Q: What chemical problem does this site on the bacterial DUF6968 domain-containing protein pose?

A: It mixes greasy and polar chemistry. Helical leucines lie among charged and hydrogen-bonding side chains, beside a strand and a proline-bearing loop. A binder has to cover the hydrophobic parts while finding partners for the polar groups it takes away from water.

Q: The target sequence is: MDDPIATMEMMAVHPDGTRAPLIVEIGKPYSVDTEEWACPVSLKPLYPRLPDQHGVDSMQALCLALSLVFDLLSNFKEKGGALQYEEGEEFSINSYGFGRFKPIIQDDPTDE

The starting minibinder, 81 residues long, is: GIVKIFENEYLEIKELEEDEQGNIFVYIVIRRYKDDELLEEVLELKIVNVLINKDGDWFIQGDLSEKEKEAIKKVVLKKLQ

Predicted complex (target, then binder):
């Protein structure tokens, strides 16, 4: 991807134990038509390519691209994969807030 | 083509592609019209991005009800036959 606006790098550990770099790139949203925008996205090498994610405006296209990244990384983990820093510590994608902004509301201390 | 999925609500597949790994990508537009007979005044337009990965998992991105997600799957599967 030429001139990404954001990148995120990690190590992917596949269920068979293979460990390799995994790189997320987000490109600049661009207008395709009056109510059609597209956002370049890549998640290599896990997906050799991903199509630009479409939205009605630049914000939606960007958010849907990020949502796809989160969903695909979560799917990789569900299938037995692991995400790590280069040193081997767990890489937590939840800390990035990929459009999954639900505040944790403290429960009433009433018995649960 | 354009498929009616609910009252005044129509689904159009804009693009459908398959890569060498077997991943399928579908770009969809859903329009809700004021008058089902005239199909002129669009009250709502939804952009939908669909990925069916090589393992058969579905990723449907968009502001969609569960009924809309079910309708999308049905239309896409029929198109892939």
């Amino acid at each position: 991807m030429d001139d990404p606006i954001a990148t995120m790098e990690m190590m992917a550990v596949h269920p068979d134990g293979t460990r390799a770099p995994l790189i997320v790139e987000i490109g600049k949203p661009y207008s395709v038509d009056t109510e059609e925008w597209a956002c370049p996205v890549s998640l290599k090498p896990l997906y050799p390519r991903l199509p630009d994610q479409h939205g009605v405006d630049s914000m939606q296209a960007l958010c849907l691209a990020l949502s796809l990244v989160f969903d695909l990384l979560s799917n990789f983990k569900e299938k037995g994969g692991a995400l790590q820093y280069e040193e081997g510590e767990e890489f937590s994608i939840n800390s990035y807030g990929f459009g999954r902004f639900k505040p944790i509301i403290q429960d009433d201390p009433t018995d649960e | 083509g354009i498929v009616k999925i609910f009252e005044n609500e129509y689904l159009e597949i804009k693009e459908l592609e398959e890569d060498e790994q077997g991943n399928i990508f579908v770009y969809i537009v859903i329009r809700r019209y004021k008058d089902d007979e005239l199909l002129e005044e669009v009250l709502e337009l939804k952009i939908v991005n669909v990925l069916i990965n090589k393992d058969g998992d579905w990723f449907i991105q968009g502001d969609l009800s569960e009924k809309e997600k079910e309708a999308i799957k049905k239309v896409v599967l029929k198109k892939l036959q």

How is each step judged?

A: Against the parent sequence, meaning the best design so far. Structures and outcomes alike are computed, not measured.

Q: The first step changes binder strand residues Phe25 to Met, Tyr27 to Gly and Gln61 to Glu. On the target, the phenylalanine touches Pro51, the tyrosine Glu36 and His54, and the glutamine Ser67, Leu68 and Asp71. What is your verdict?

A: Neutral; predicted binding is about flat, and the parent stays. Met25 reaches target Arg49 as well as Pro51, and binder Ile47 picks up target Glu36. However, Gly27 makes no steady contact, and Glu61 puts a negative charge near target Asp71. Gains and losses may cancel.

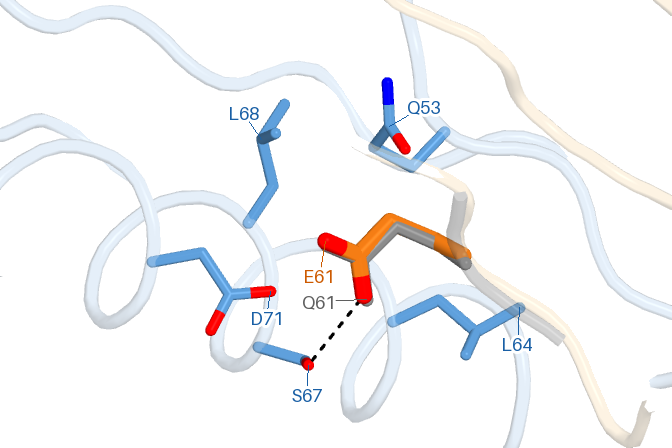
Gln61 to Glu near target Ser67, Leu68 and Asp71, with the old side chain gray, the new one orange and target residues blue. In every panel, a dashed line is a polar contact in that particular model; the text follows the consensus of the predictions, so the two can differ.

Q: Binder strand residue Asn49 lies against target Gln53 and His54, hydrogen bonding to the latter's backbone. Is binding up, down or flat after Asn49 to Gln?

A: Up, by prediction, and this becomes the parent sequence. Gln49 bonds to the backbones of both target Asp52 and His54. Its longer reach may help, though neighbouring contacts also rearrange.

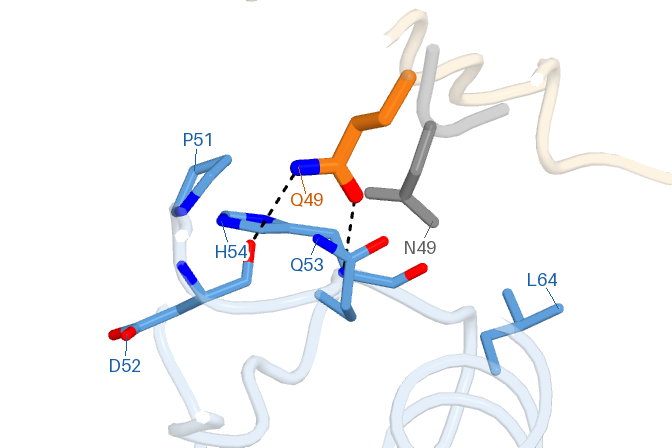
Asn49 to Gln beside target Asp52, Gln53 and His54.

Q: Next come Gln21 to Phe, in a loop touching target Pro48; Tyr27 to Arg, where the tyrosine bonds to target Glu36 and His54; and Lys54 to Pro, in a loop without steady contact. Do they cost us anything?

A: No, they gain predicted binding and are all carried forward. Phe21 rests against target Pro48, Arg27 forms a salt bridge with Glu36 while touching His54, and Pro54 makes no steady contact. Charge pairing and a ring against proline are both plausible reasons, but neither is isolated.

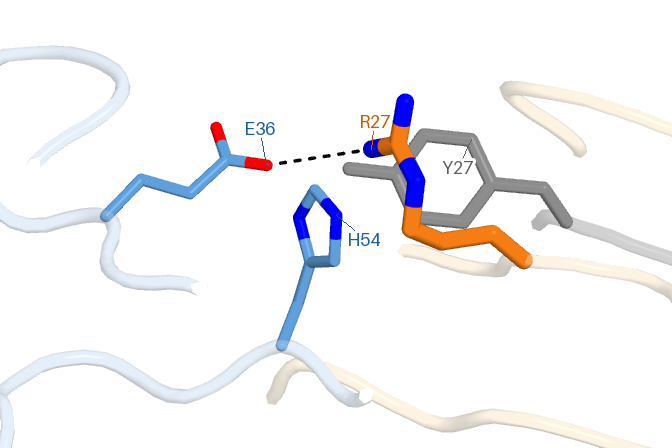
Tyr27 to Arg beside target Glu36 and His54.

Q: Binder strand residue Phe59 sits against Asp71, Leu72 and Asn75 on the target helix. Does the Phe59 to Tyr variant bind less well than the parent?

A: Yes, far less well in the prediction, so Phe stays. Tyr59 keeps those neighbours and hydrogen bonds to target Asn75, while binder Asp57 loses its bond to that residue. The hydroxyl may displace a useful partner and be costly to bury.

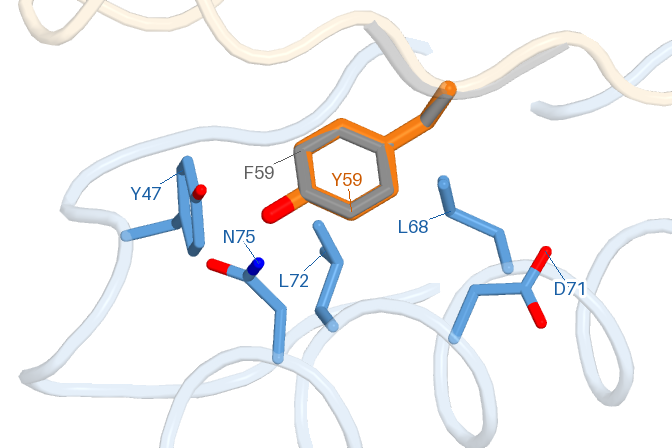
Phe59 to Tyr among target Asp71, Leu72 and Asn75.

Q: Binder Phe25 touches target Pro51, strand residue Ile47 covers target Glu36 and His54 through Val56, and Gln49 bonds to the His54 backbone. What verdict would you give Phe25 to Trp, Ile47 to Thr and Gln49 to Ser?

A: Unfavourable; modelled binding falls sharply. Trp25 adds target Leu50 and Leu68, but Thr47 keeps only His54, and Ser49 trades the backbone bond for one to Gln53. Binder Glu17 also loses its salt bridge to target Arg49. A looser hold on the target strand may contribute.

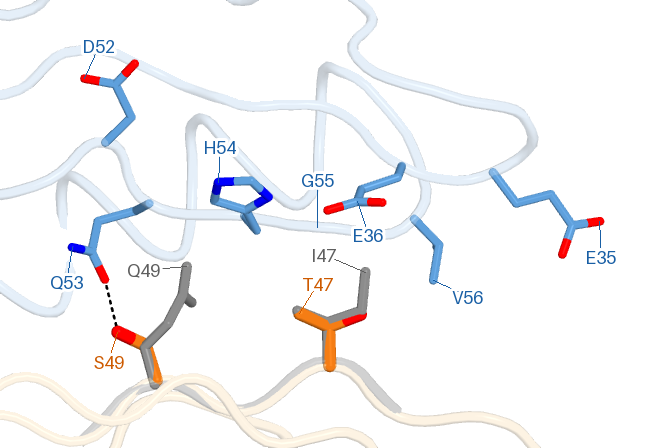
Ile47 to Thr and Gln49 to Ser near target Glu36, Gln53 and His54.

Q: Binder Glu9, on a strand, has no steady target contact. Up, down or flat after Glu9 to Val?

A: Essentially flat, as computed, so the parent is unchanged. Valine does not engage the target either, which probably explains the indifference.

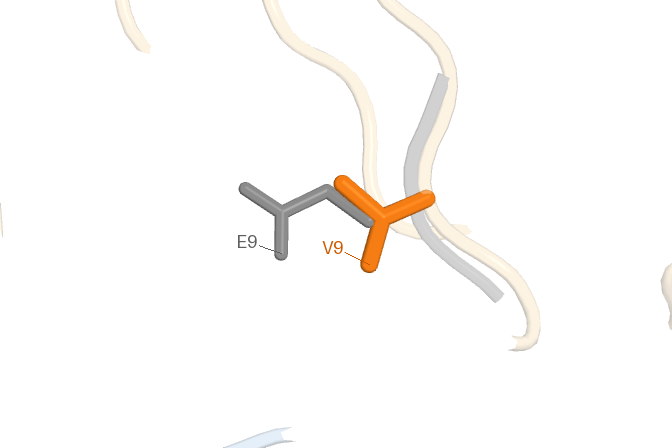
Glu9 to Val, with the old binder laid onto the new pose and no target residue close enough to draw.

Q: Binder loop residue Asp63 also lacks a steady partner. Does Asp63 to Pro cost any binding?

A: No cost; predicted binding holds, though the mutation is not kept. Pro63 only grazes target Gln60, apparently too lightly to matter.

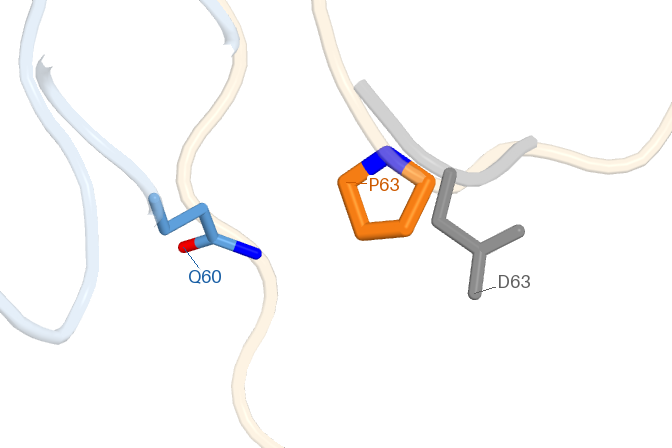
Asp63 to Pro near target Gln60.

Q: On the binder's strands, Leu45 brushes target Val56, Ile47 covers the patch around His54, and Asp57 pairs with target Asn75 and Lys79. With Leu45 to Ile, Ile47 to Leu and Asp57 to Tyr, does it bind less well?

A: Yes, it is predicted to. Ile45 and Leu47 preserve the old contacts, whereas Tyr57 leans on target Asn75 and Lys79 without the hydrogen bond or salt bridge. That loss is a likely contributor, even though binder Asp55 now pairs with the lysine, but the mutations are not separated.

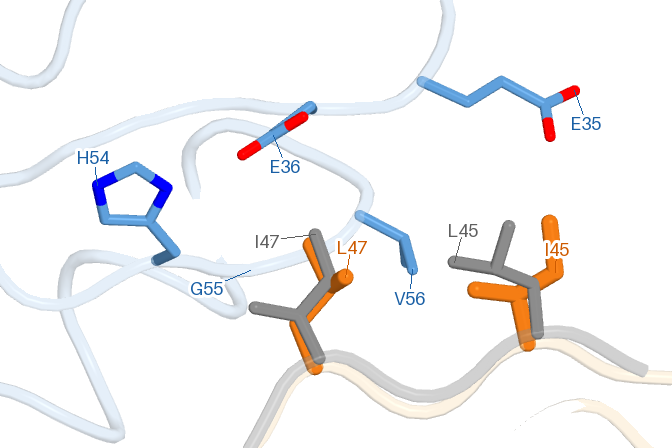
Ile47 to Leu and Leu45 to Ile near target Glu36, His54 and Val56.

Q: What is the verdict on Glu7 to Pro, at a binder loop position with no lasting target contact?

A: Neutral; expected binding is about level, and the parent stays. Pro7 also sits away from the target, and the loop seems to tolerate its rigidity.

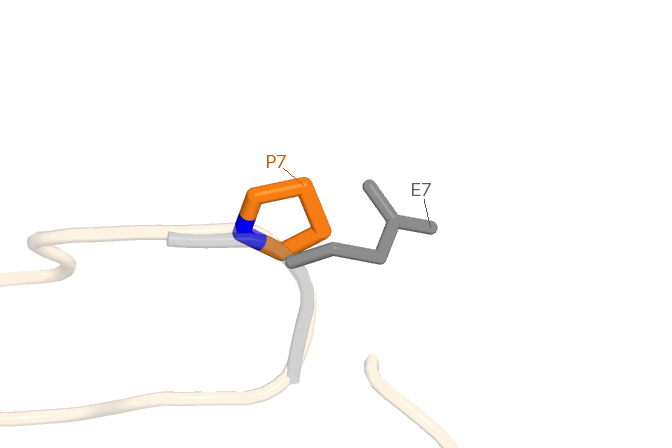
Glu7 to Pro, with no target residue near enough to show.

Q: Now take Val48 to Ala, Gln49 to Asn and, in the binder's own helix, Lys79 to Arg. Only the glutamine has steady target contacts, with Gln53 and His54. Up, down or flat?

A: Up in the prediction, giving a new parent sequence. Asn49 keeps the bond to the target His54 backbone, while Ala48 and Arg79 make no steady contact. Binder Asp55 gains a salt bridge to target Lys79, and binder Gln61 reaches Leu64. Since Gln beat Asn earlier, the preference at 49 may depend on context, or the other mutations may outweigh the reversal. The contacts do not settle it.

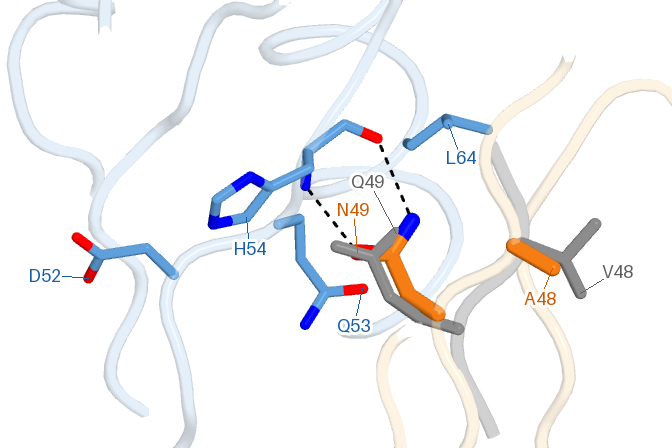
Gln49 to Asn and Val48 to Ala near target Gln53, His54 and Leu64.

Q: Binder strand residues Glu17 and Arg27 form salt bridges with target Arg49 and Glu36 respectively, and Ile47 covers the His54 patch. Do Glu17 to Trp, Arg27 to Asn and Ile47 to Gln cost us anything?

A: Yes, much of the predicted binding is lost, and the pose shifts. Trp17 lies along target Arg49 through Pro51, Asn27 moves to Pro51, and Gln47 takes over the His54 backbone bond from binder Asn49. Other salt bridges form, but apparently cannot make up for the original charge pairs and hydrophobic cover.

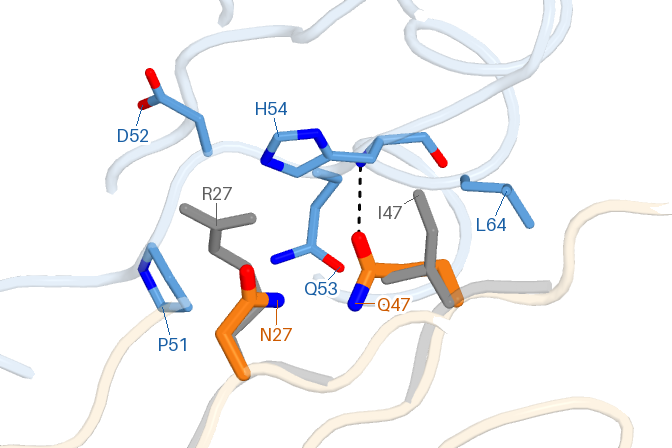
Ile47 to Gln and Arg27 to Asn near target Pro51, Gln53 and His54, with the old binder laid onto the new pose.

Q: Binder Phe25 meets target Pro51, Asn49 bonds to the His54 backbone, and Gln61 bonds to Ser67 and Asp71. Does a variant with Phe25 to Lys, Asn49 to Leu and Gln61 to Asn bind less well?

A: Yes, much less well, as modelled. Lys25 still touches target Pro51, Leu49 cannot make the side-chain hydrogen bond, and Asn61 turns to target Gln53 and Leu64. The binder's Glu17 bridge to target Arg49 goes too. Losing both an aromatic face and a backbone partner may explain the drop.

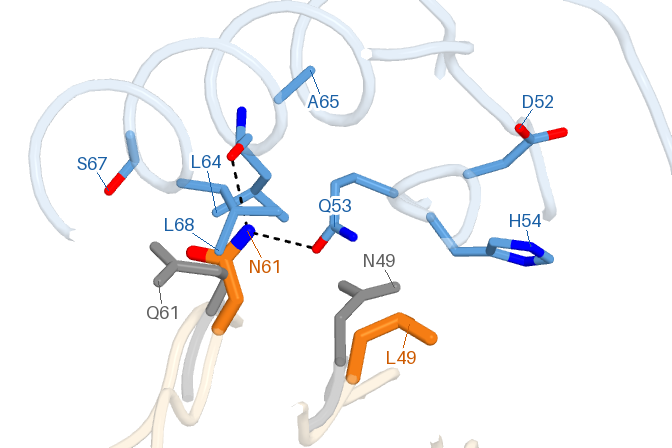
Gln61 to Asn and Asn49 to Leu near target Gln53, His54, Leu64 and Ser67.

Q: Binder Arg27 pairs with target Glu36 and rests against His54. How would you judge Arg27 to His?

A: Neutral; computed binding barely moves, and Arg stays. His27 hydrogen bonds to target Glu36 and still touches His54, suggesting that a full salt bridge is optional here.

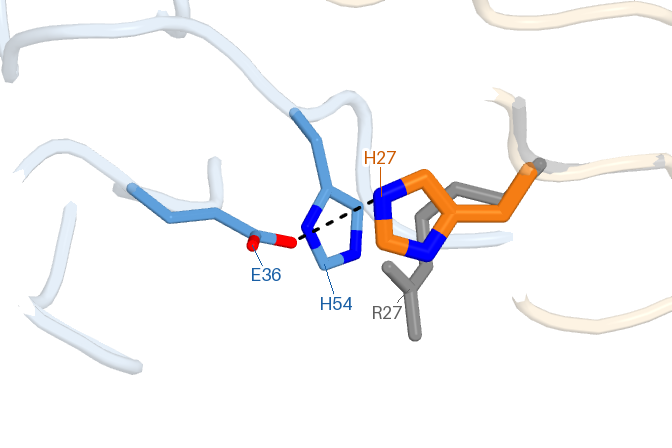
Arg27 to His beside target Glu36 and His54.

Q: Binder Ile47 covers the target's His54 patch, strand residue Leu51 touches Leu72, and Gln61 bonds to Ser67 and Asp71. Up, down or flat after Ile47 to Trp, Leu51 to Ile and Gln61 to Asn?

A: Roughly flat by prediction, so the parent stands. Trp47 keeps the patch and bonds to the target Glu35 backbone, Ile51 moves to target Pro51 and Leu68, and Asn61 bonds to Gln53 and the Leu64 backbone. Asn61 is thus tolerable in this company, hinting that the earlier large drop owes more to binder positions 25 or 49.

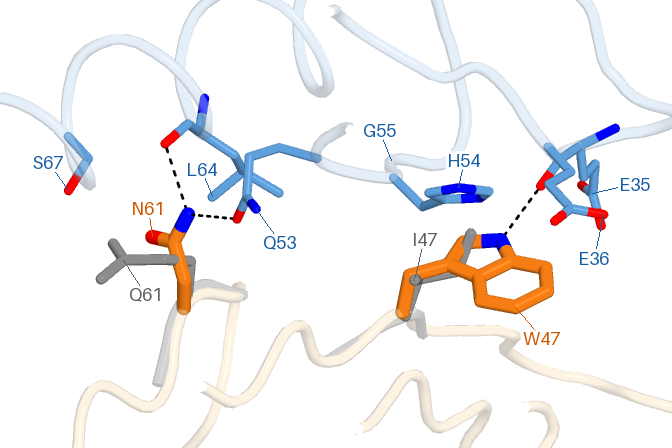
Ile47 to Trp and Gln61 to Asn near target Glu35, Gln53, His54 and Leu64.

Q: Binder Phe21 rests on target Pro48, Asn49 bonds to the His54 backbone, and loop residue Asp55 pairs with target Lys79. Is there a cost to Phe21 to Thr, Asn49 to His and Asp55 to Glu?

A: Yes, predicted binding falls. His49 keeps the backbone bond and Glu55 the salt bridge, but Thr21 scarcely reaches target Pro48. Reduced cover of the proline could be responsible, as could the bulkier histidine.

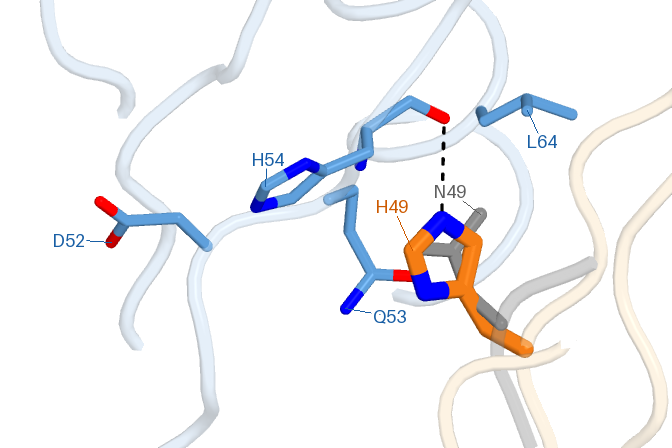
Asn49 to His beside target Gln53 and His54.

Q: Binder Ile47 covers the target's His54 patch, Asp55 pairs with target Lys79, and Phe59 meets the helix around Leu72. With Ile47 to Ala, Asp55 to Leu and Phe59 to Leu, does it bind less well?

A: Yes, it is predicted to bind far less well. No reliable arrangement of the complex emerges, so new contacts cannot be described. Shrinking two hydrophobic side chains while removing a charge pair may take away too much at once.

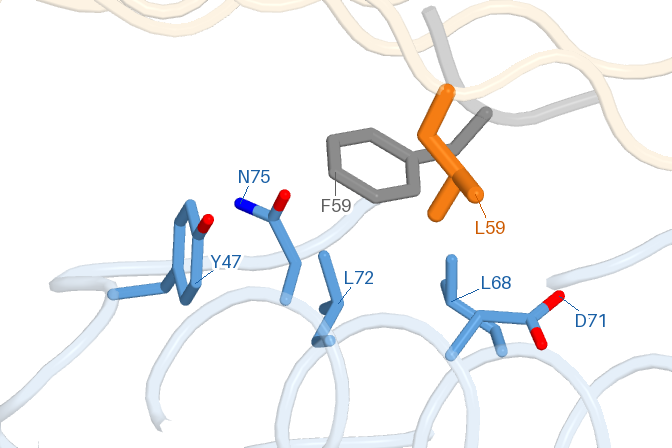
Phe59 to Leu near target Asp71, Leu72 and Asn75.

Q: Binder Asp57 hydrogen bonds to target Asn75 and forms a salt bridge with target Lys79. Your verdict on Asp57 to Glu?

A: Neutral; modelled binding is about the same, and Asp stays. Glu57 preserves both interactions, so the acidic group seems to matter more than the length.

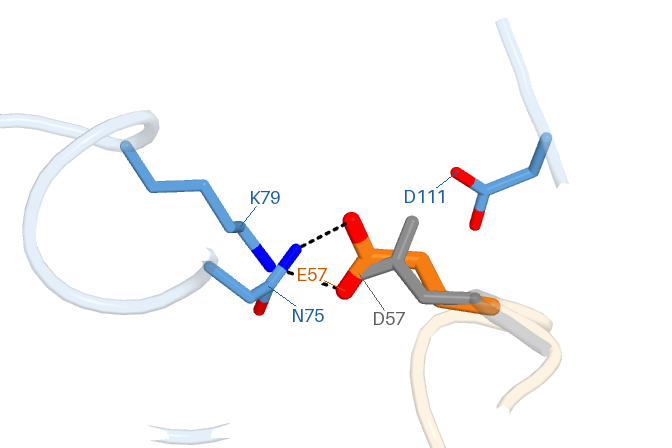
Asp57 to Glu near target Asn75 and Lys79.

Q: Binder strand residue Asn53 touches target Tyr47 and hydrogen bonds to it. Up, down or flat after Asn53 to Tyr?

A: Down, steeply, in the prediction. Tyr53 instead bonds to target Asp71 and lies against Leu72 and Asn75. Meanwhile binder Asn23 loses target Tyr47, binder Leu51 loses Leu72, and binder Asp57 loses its Asn75 bond. The large ring probably disrupts its neighbours' fit.

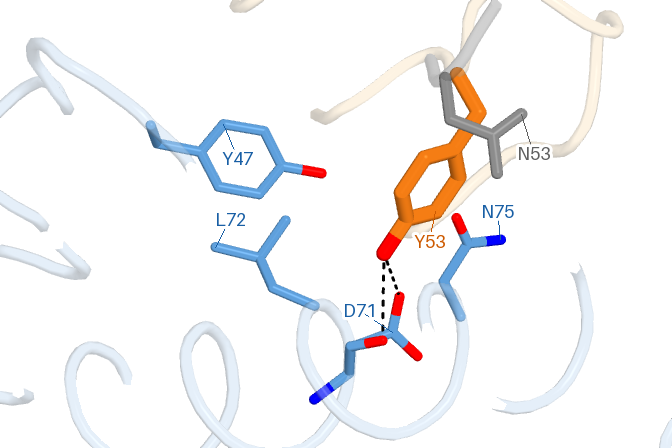
Asn53 to Tyr among target Tyr47, Asp71, Leu72 and Asn75, with the old binder laid onto the new pose.

Q: Which design is best overall?

A: The one carrying Gln21 to Phe, Tyr27 to Arg, Val48 to Ala, Lys54 to Pro and Lys79 to Arg, with position 49 back at Asn. It is predicted to bind far better than the start, with a confidently modelled interface.

Its sequence is: GIVKIFENEYLEIKELEEDEFGNIFVRIVIRRYKDDELLEEVLELKIANVLINPDGDWFIQGDLSEKEKEAIKKVVLKRLQ

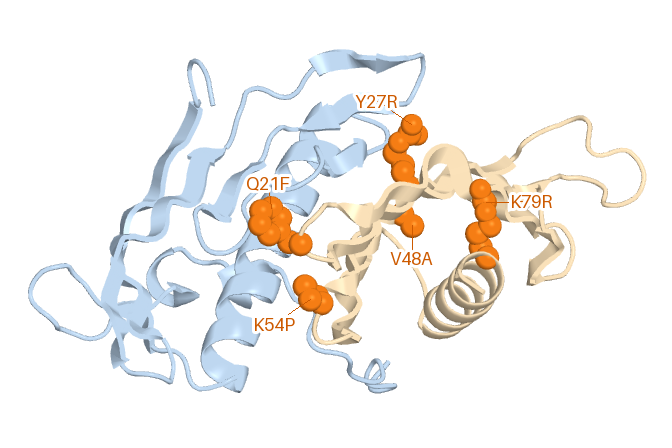
The final complex, with the target pale blue, the binder pale orange and side chains that differ from the start as orange spheres.

Q: What does this target want from a binder?

A: The predictions favour a sheet face that mixes hydrophobic cover with well-placed polar groups. Against the target helix, they favour Phe at binder position 59 and an acid, Asp or Glu, at 57 for target Asn75 and Lys79. Nearby, a compact Asn at 53 suits target Tyr47. At 27, either Arg or His serves target Glu36.

Less certainly, because the evidence comes from combined mutations, they favour a substantial hydrophobic side chain at binder position 47, an amide at 49 for the target His54 backbone, and Phe at 21 and 25 over target Pro48 and Pro51. Acids at binder positions 17 and 55 complement target Arg49 and Lys79.

They argue against Tyr at 53 or 59, where even new hydrogen bonds accompany large predicted losses, and against stripping hydrophobic cover and polar partners together. Single mutations away from the interface offer little predicted gain.